The target is a bacterial protein containing an Activator of Hsp90 ATPase homologue 1/2-like C-terminal domain. Its sequence is: MKKTLHFTTSIDAPRERVWSVMLGPGTYDQWTAPFCEGSRFEGGWNPGDRIRFLTPTGEGMVAEIAESRPGEFVSIRHLGEIKDGVEDTTSENVRAWAPAYENYTFTAAGGETRVQVDVDTLPHYEQFMQDTFPKALARLKELCEARGA

The site combines helices bearing hydrophobic residues (target F35, Y125, F128 and M129) with strands bearing acidic ones (target E59, E81 and E102) and loops around target C36 and P56.

The starting design is a 93-residue helical minibinder: MGAAYLFIRIADDTVEDGEEHIRKKRGKPLSDKEREALQFAVSGAVIAGWEEFQAHYLEDPKLKQRQFKEKRRVRAIELADEVVEELAALGLN

The two are predicted to dock like this:
């Protein structure tokens, strides 16, 4: 049965910077590296946009953006897998977990941004998420708080 | 964000390899209990090898991906045999 995990971090930066670093093509791969080095995306971040999350070899996940309010909230509705360039949203393996939501909420708090992650998972994937999300969020925090050289 | 789900793809493929192995070996699919135990065992094994997997993606993705798939299949066979034996020994199958 699907369950939702919750993660939070506080970042000493305004919401607009946190949003830009999180979704930026030059910084996305840096903070997401704990999940998968070289990860990237193809697609858009507007409501209803199709988006693919990819390994360096083009394997990955297909999703749609369920909601997107820049600097405030983004909801990713994961739909299926990409294998050998082919999207699979209908097989029994995919239907065992899809659709699954990965939601990010950004709240301004005293000059900082609180980022709350609510991510659907299955029980046997929970340990990976618990091990890895804090590392990725720590990277995001470091990138957001870094000063330009 | 998004990348967190890439783990699911690898884990599902590994469970499928283990399921196929057991079906061929004994002529019957995994029970629900056996499949659930395999899913947990696979997730633990993939987590343990995750750093090595990531290092391979960046240098020669086609060659390293083939090597990773073979390691995954070998590991899937080992885990599936272990899970089936363990549950049978405990009467939980």
């Amino acid at each position: 049965m699907k369950k939702t995990l919750h993660f939070t971090t506080s970042i000493d930066a305004p919401r607009e910077r946190v949003w830009s670093v999180m979704l930026g093509p030059g910084t996305y791969d840096q903070w997401t590296a704990p999940f998968c080095e070289g990860s990237r995306f193809e697609g858009g971040w507007n409501p209803g946009d199709r988006i693919r999350f990819l390994t360096p070899t083009g394997e990955g996940m297909v999703a749609e953006i369920a909601e997107s309010r820049p600097g405030e909230f983004v909801s990713i509705r994961h739909l299926g897998e990409i294998k050998d360039g082919v999207e699979d949203t209908t097989s029994e393996n995919v239907r065992a977990w899809a659709p699954a939501y990965e939601n990010y909420t950004f709240t301004a708090a005293g000059g900082e941004t609180r980022v709350q992650v609510d991510v659907d998972t299955l029980p046997h994937y929970e340990q990976f998420m618990q091990d890895t999300f804090p590392k990725a969020l720590a990277r995001l925090k470091e990138l957001c708080e870094a000063r330009g050289a | 964000m998004g990348a967190a789900y890439l783990f699911i793809r690898i884990a599902d493929d590994t469970v499928e390899d283990g399921e196929e192995h057991i079906r061929k070996k004994r002529g019957k699919p995994l029970s629900d209990k056996e499949r659930e135990a395999l899913q947990f065992a696979v997730s633990g094994a993939v987590i343990a090898g995750w750093e090595e997997f990531q290092a391979h993606y960046l240098e020669d993705p086609k060659l390293k991906q083939r090597q990773f798939k073979e390691k995954r299949r070998v590991r899937a066979i080992e885990l599936a045999d272990e899970v089936v034996e363990e549950l049978a020994a405990l009467g939980l199958n």

All structures and binding outcomes here are computed predictions, not experimental measurements. Each mutant is compared with the template, the best design so far. Residues belong to the binder unless labelled as the target's.

Y57F, in helix 2, leaves computed binding about level. Tyrosine rests against target P56 and T57, while phenylalanine meets target C36, T55 and P56, apparently an even exchange. The template keeps Y57.

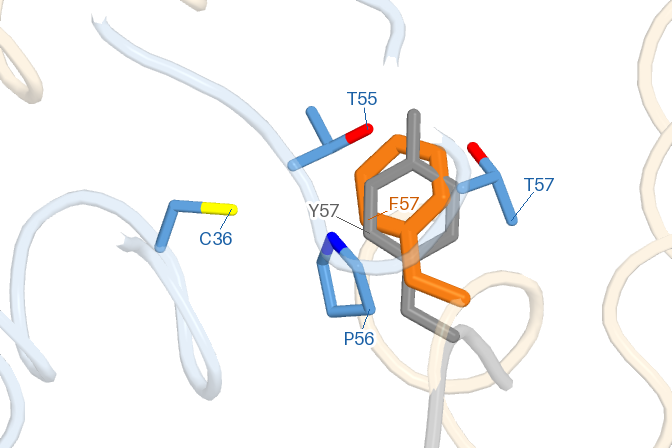
Y57F is shown with the old side chain gray, the new one orange, and target C36, T55, P56 and T57 blue. Throughout, dashed lines are the polar contacts of just the one model drawn; the text counts only contacts that most of the models share.

A3I/L6Y/Q54V is predicted to impair binding severely and is dropped. In helix 1, A3 lies against target T32 and F35, and L6 against target C36, L54, T55 and G60. In helix 2, Q54 hydrogen-bonds to the backbone of target E37, which valine's side chain cannot do. The larger residues may also crowd helix 1, but the mutant cannot be placed reliably.

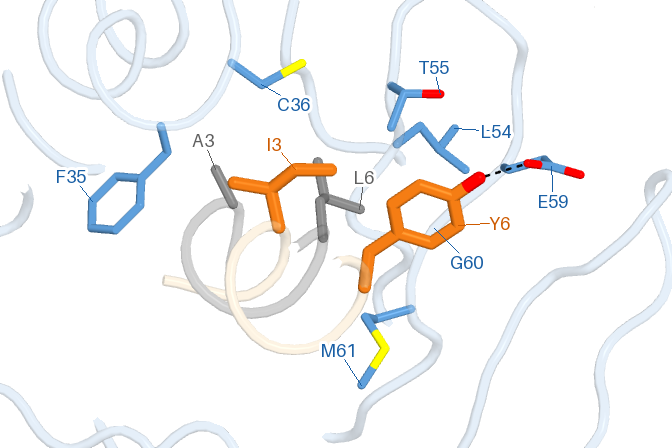
L6Y and A3I are shown with target F35, C36, L54, T55 and G60.

Y57Q makes little difference to the modelled interface and is not kept. Glutamine retains the contact with target P56 but not target T57, suggesting that this template does not need a ring here.

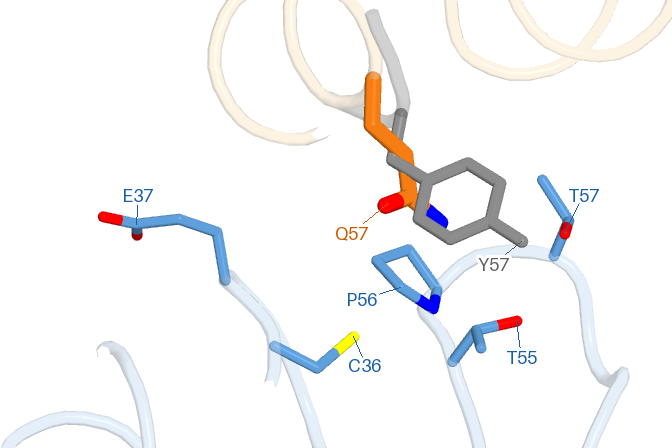
Y57Q appears beside target C36, P56 and T57.

With W50M, in helix 2, predicted binding is again about the same. Tryptophan contacts target F35 and F128 and donates a hydrogen bond to the former's backbone, whereas methionine only grazes both. The contacts do not explain why this costs so little. W50 stays.

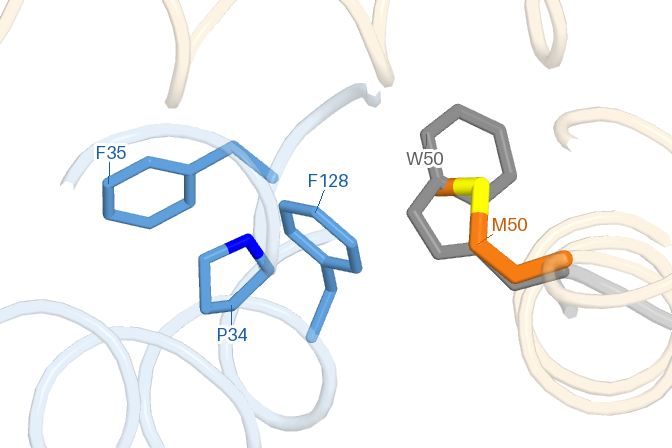
W50M is drawn with target P34, F35 and F128.

Computed binding holds steady for A4S/D13H/S43F, so the template stands. S4 adds a hydrogen bond to target E102, while H13 gives up a salt bridge to target K83. F43 trades a hydrogen bond to the backbone of target H124 for aromatic contact with target Y125 and F128. Gains and losses may cancel.

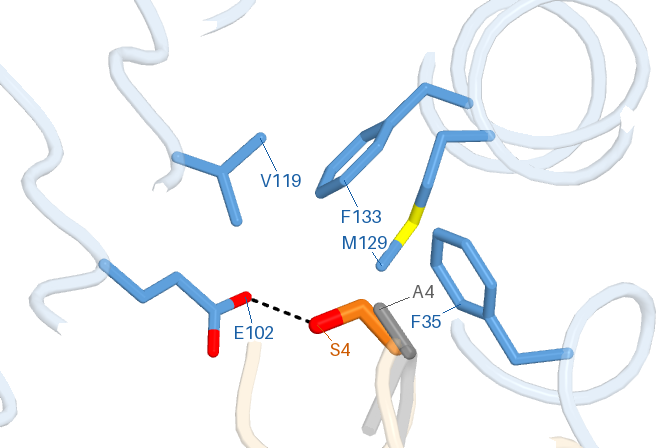
A4S sits among target F35, E102, M129 and F133.

I8V/D12F, in helix 1, is predicted to bind more weakly and is set aside. In the template, I8 leans on target Y125 and D12 hydrogen-bonds to it. Shortening one and making the other nonpolar could loosen that hold, though there is no dependable model of the mutant complex to check.

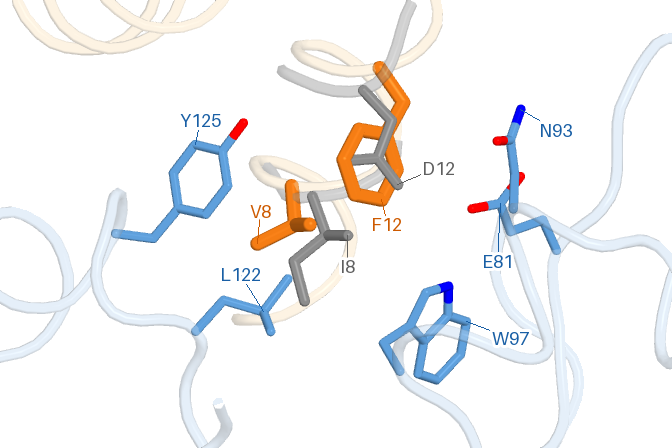
D12F and I8V are shown near target E81, W97 and Y125.

With V15I, the modelled interface improves, and this mutant becomes the template. Valine, in helix 1, has no consistent target contact, whereas isoleucine just reaches target Y125. Its extra carbon may extend the hydrophobic cover of that ring, although so light a touch is a thin explanation.

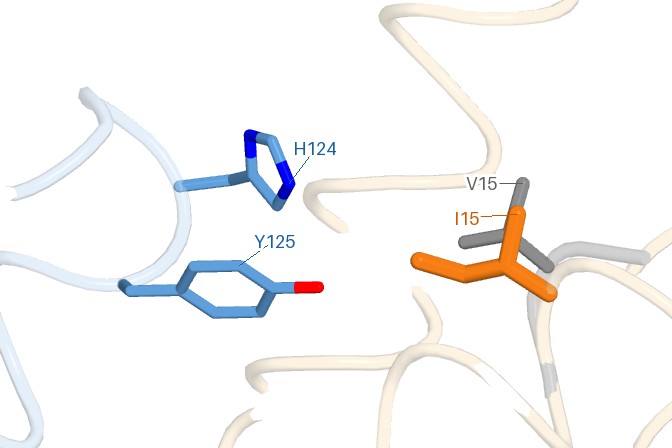
V15I appears with target H124 and Y125.

Computed binding goes down with D13Y/E16Q, which is discarded. Both helix 1 carboxylates form salt bridges with target K83, and their neutral replacements cannot. Y13 does lie against target E59 and K83, but R9 loses its salt bridge to target E59 and its hydrogen bond to the backbone of target I82. Disruption of this polar network is a plausible cause.

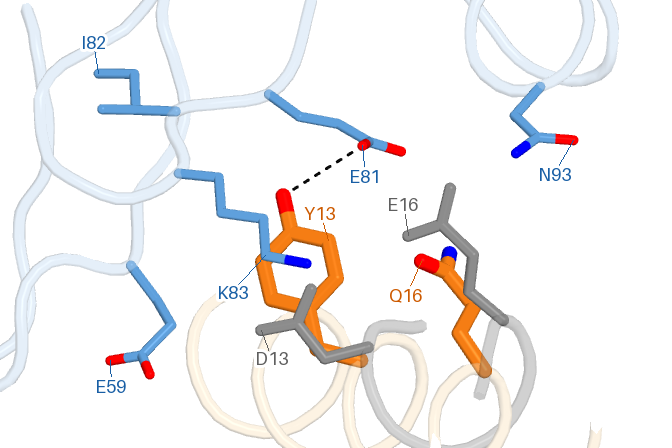
D13Y and E16Q are drawn with target E59, I82, K83 and N93.

The modelled interface deteriorates with Q39E/Q54M/Y57I, all in helix 2, and none is retained. E39 still touches target H124, M54 settles against target C36 and E37, and I57 meets target P56 instead of brushing target T57. Elsewhere, R9 loses its salt bridge to target E81, which may outweigh the added packing.

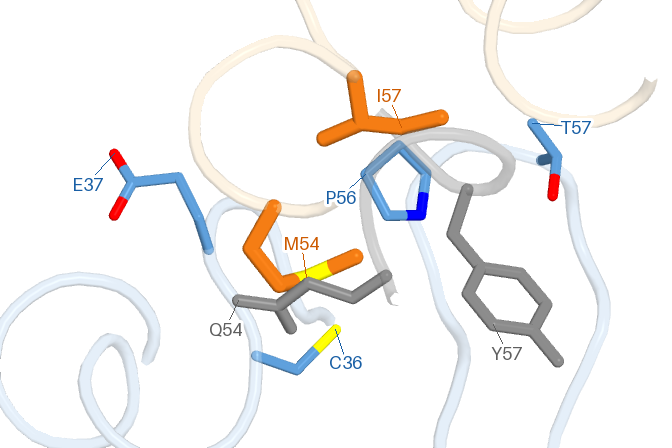
Q54M and Y57I are shown with target C36, E37, P56 and T57, the old binder overlaid on the new pose.

R9K/P29D has little effect on predicted binding and is not adopted. Arginine forms salt bridges with target E59 and E81. Lysine touches both but bridges only to the first, which may be enough. Loop position 29 has no stable target contact with either side chain.

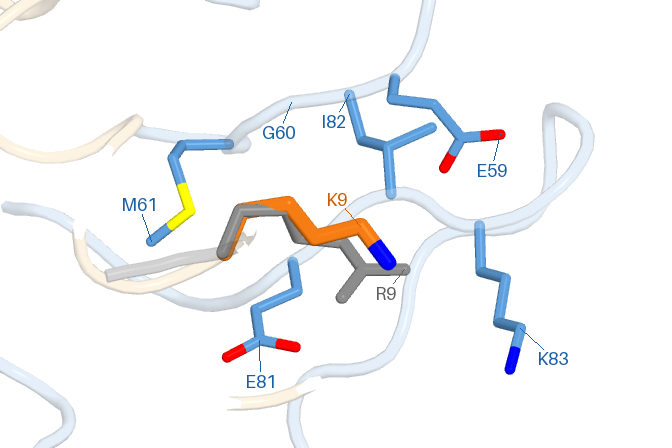
R9K appears among target E59, E81, I82 and K83.

I47N, in helix 2, leaves computed binding essentially unchanged. Isoleucine rests on target Q127 and F128. Asparagine keeps the latter contact and hydrogen-bonds to target D131, perhaps compensating for lost hydrophobic surface. The template keeps I47.

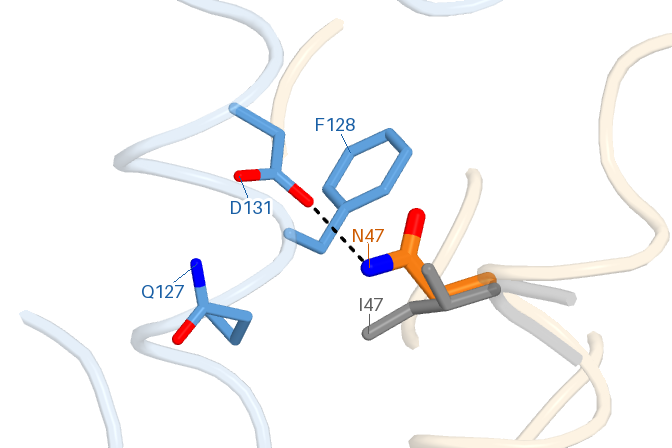
I47N is shown with target Q127, F128 and D131.

Q39E/F40L is predicted to impair binding and is dropped. Both helix 2 positions still touch target H124, but leucine lacks the phenyl ring's contact with target P123. The R9 salt bridge to target E59 and the D12 hydrogen bond to target Y125 also disappear. Q39E has now featured in two setbacks, but never alone, so its share is uncertain.

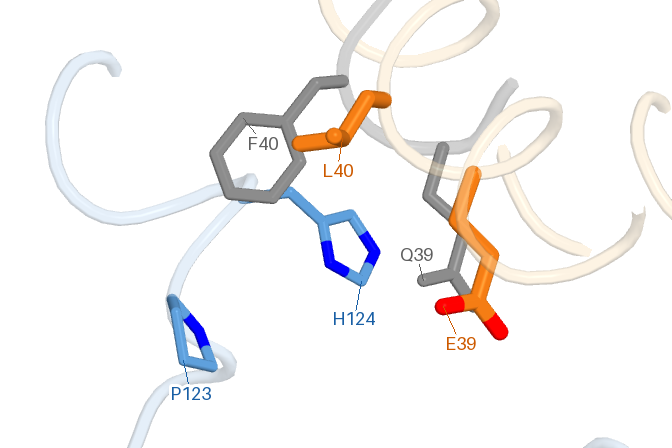
F40L and Q39E are drawn beside target P123 and H124.

E16R/L58V is predicted to bind far more tightly and becomes the template. Position 16 exchanges a salt bridge with target K83 for a faint contact with target N93, while position 58, in helix 2, touches target E37 either way. Y5 gains contacts with target E59 and G60, and M1 withdraws from target M22, L23 and Y28. The local changes hardly explain the gain, so a resettling of the binder's N-terminal end may contribute.

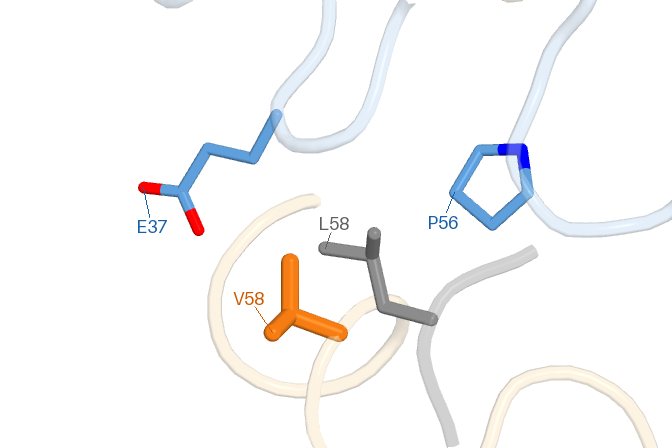
L58V appears with target E37 and P56.

On this template, Y57F sends computed binding sharply down and is rejected. Phenylalanine again contacts target C36, T55 and P56, but the tyrosine it replaces now hydrogen-bonds to target T57. That bond was absent from the starting design, which could explain why phenylalanine and glutamine were tolerated there. The recent contact changes at M1 and Y5 also reverse. A mutation's effect can thus depend on its background.

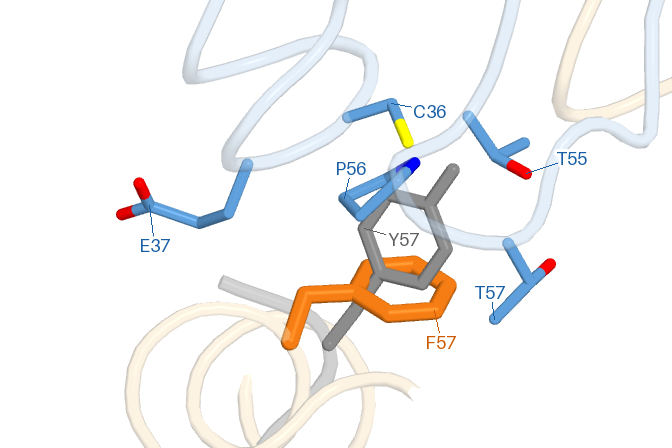
Y57F is shown with target C36, T55, P56 and T57, the old binder overlaid on the new pose.

With I8Y/W50Y/Q65Y, the modelled interface deteriorates, and the template stands. Y8 still contacts target Y125, and Y50 preserves the hydrogen bond to the backbone of target F35 but loses target F128. In helix 3, Y65 meets target C36 and P56, where glutamine had skimmed target T57 and E59. The binder shifts, perhaps to accommodate the new rings, and both Y5 and F7 lose contacts.

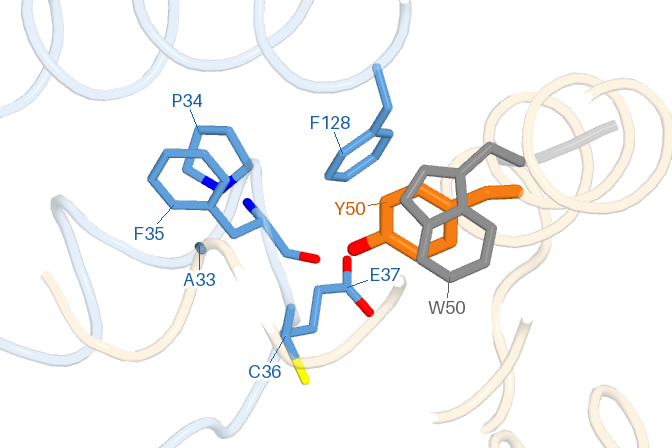
W50Y is drawn with target P34, F35, C36 and F128.

Computed binding goes up greatly with T14S/V58L/R72F, which is carried forward. Position 14 in helix 1 and position 72 in helix 3 have no lasting target contact before or after, and the restored L58 touches target E37 as valine did. M1 gains a contact with target M129. An indirect effect on the binder's own helices is possible, but the contacts leave the size of the gain unexplained, and no single mutation can be credited.

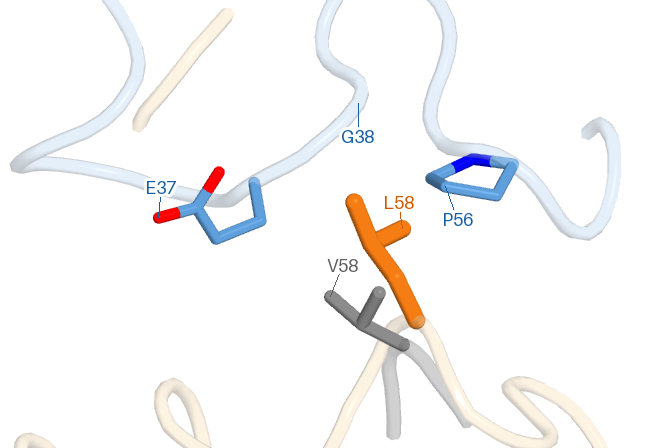
V58L appears beside target E37, G38 and P56.

The best design overall carries T14S/V15I/E16R/R72F. Its interface is modelled with confidence, and it is predicted to bind far more tightly than the starting design. Its sequence is: MGAAYLFIRIADDSIRDGEEHIRKKRGKPLSDKEREALQFAVSGAVIAGWEEFQAHYLEDPKLKQRQFKEKFRVRAIELADEVVEELAALGLN

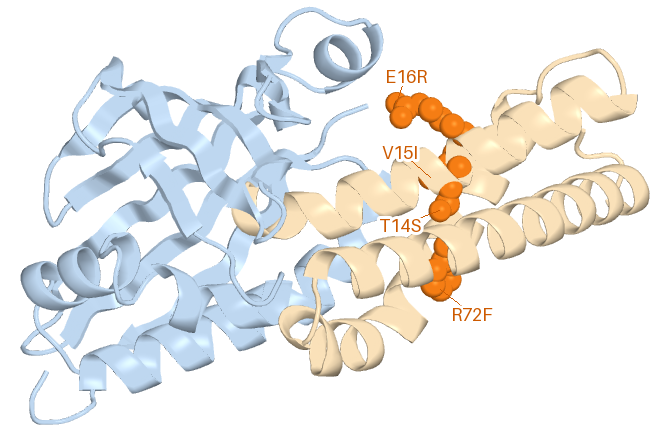
The final complex shows the target in pale blue and the binder in pale orange, with side chains that differ from the start as orange spheres.

Against this target, the predictions favor a hydrophobic helix 1 face, with small A3 and A4 against target F35, L6 against target C36, and F7 and I8 against target Y125. Isoleucine is preferred to valine at 15, and serine appears tolerable at 4. Alongside this face, Y5 lies on the target's strands, a positive residue at 9 meets their acids, and D12 and R16 hydrogen-bond to target Y125 and N93, respectively.

In helix 2, the favored design places Q39 and F40 at target H124, I47 and W50 at target F128, and Q54 at the backbone of target E37. Asparagine at 47 and methionine at 50 are tolerated on earlier templates, while tyrosine is the safest choice at 57. Helix 3 adds polar contacts from Q65 and K69 to target E59.

The predictions disfavor combinations that enlarge positions 3 and 6, replace I8, neutralize both 13 and 16, or include glutamate at 39, although none isolates a culprit. They also favor the set containing S14 and F72, so positions without target contacts deserve attention too.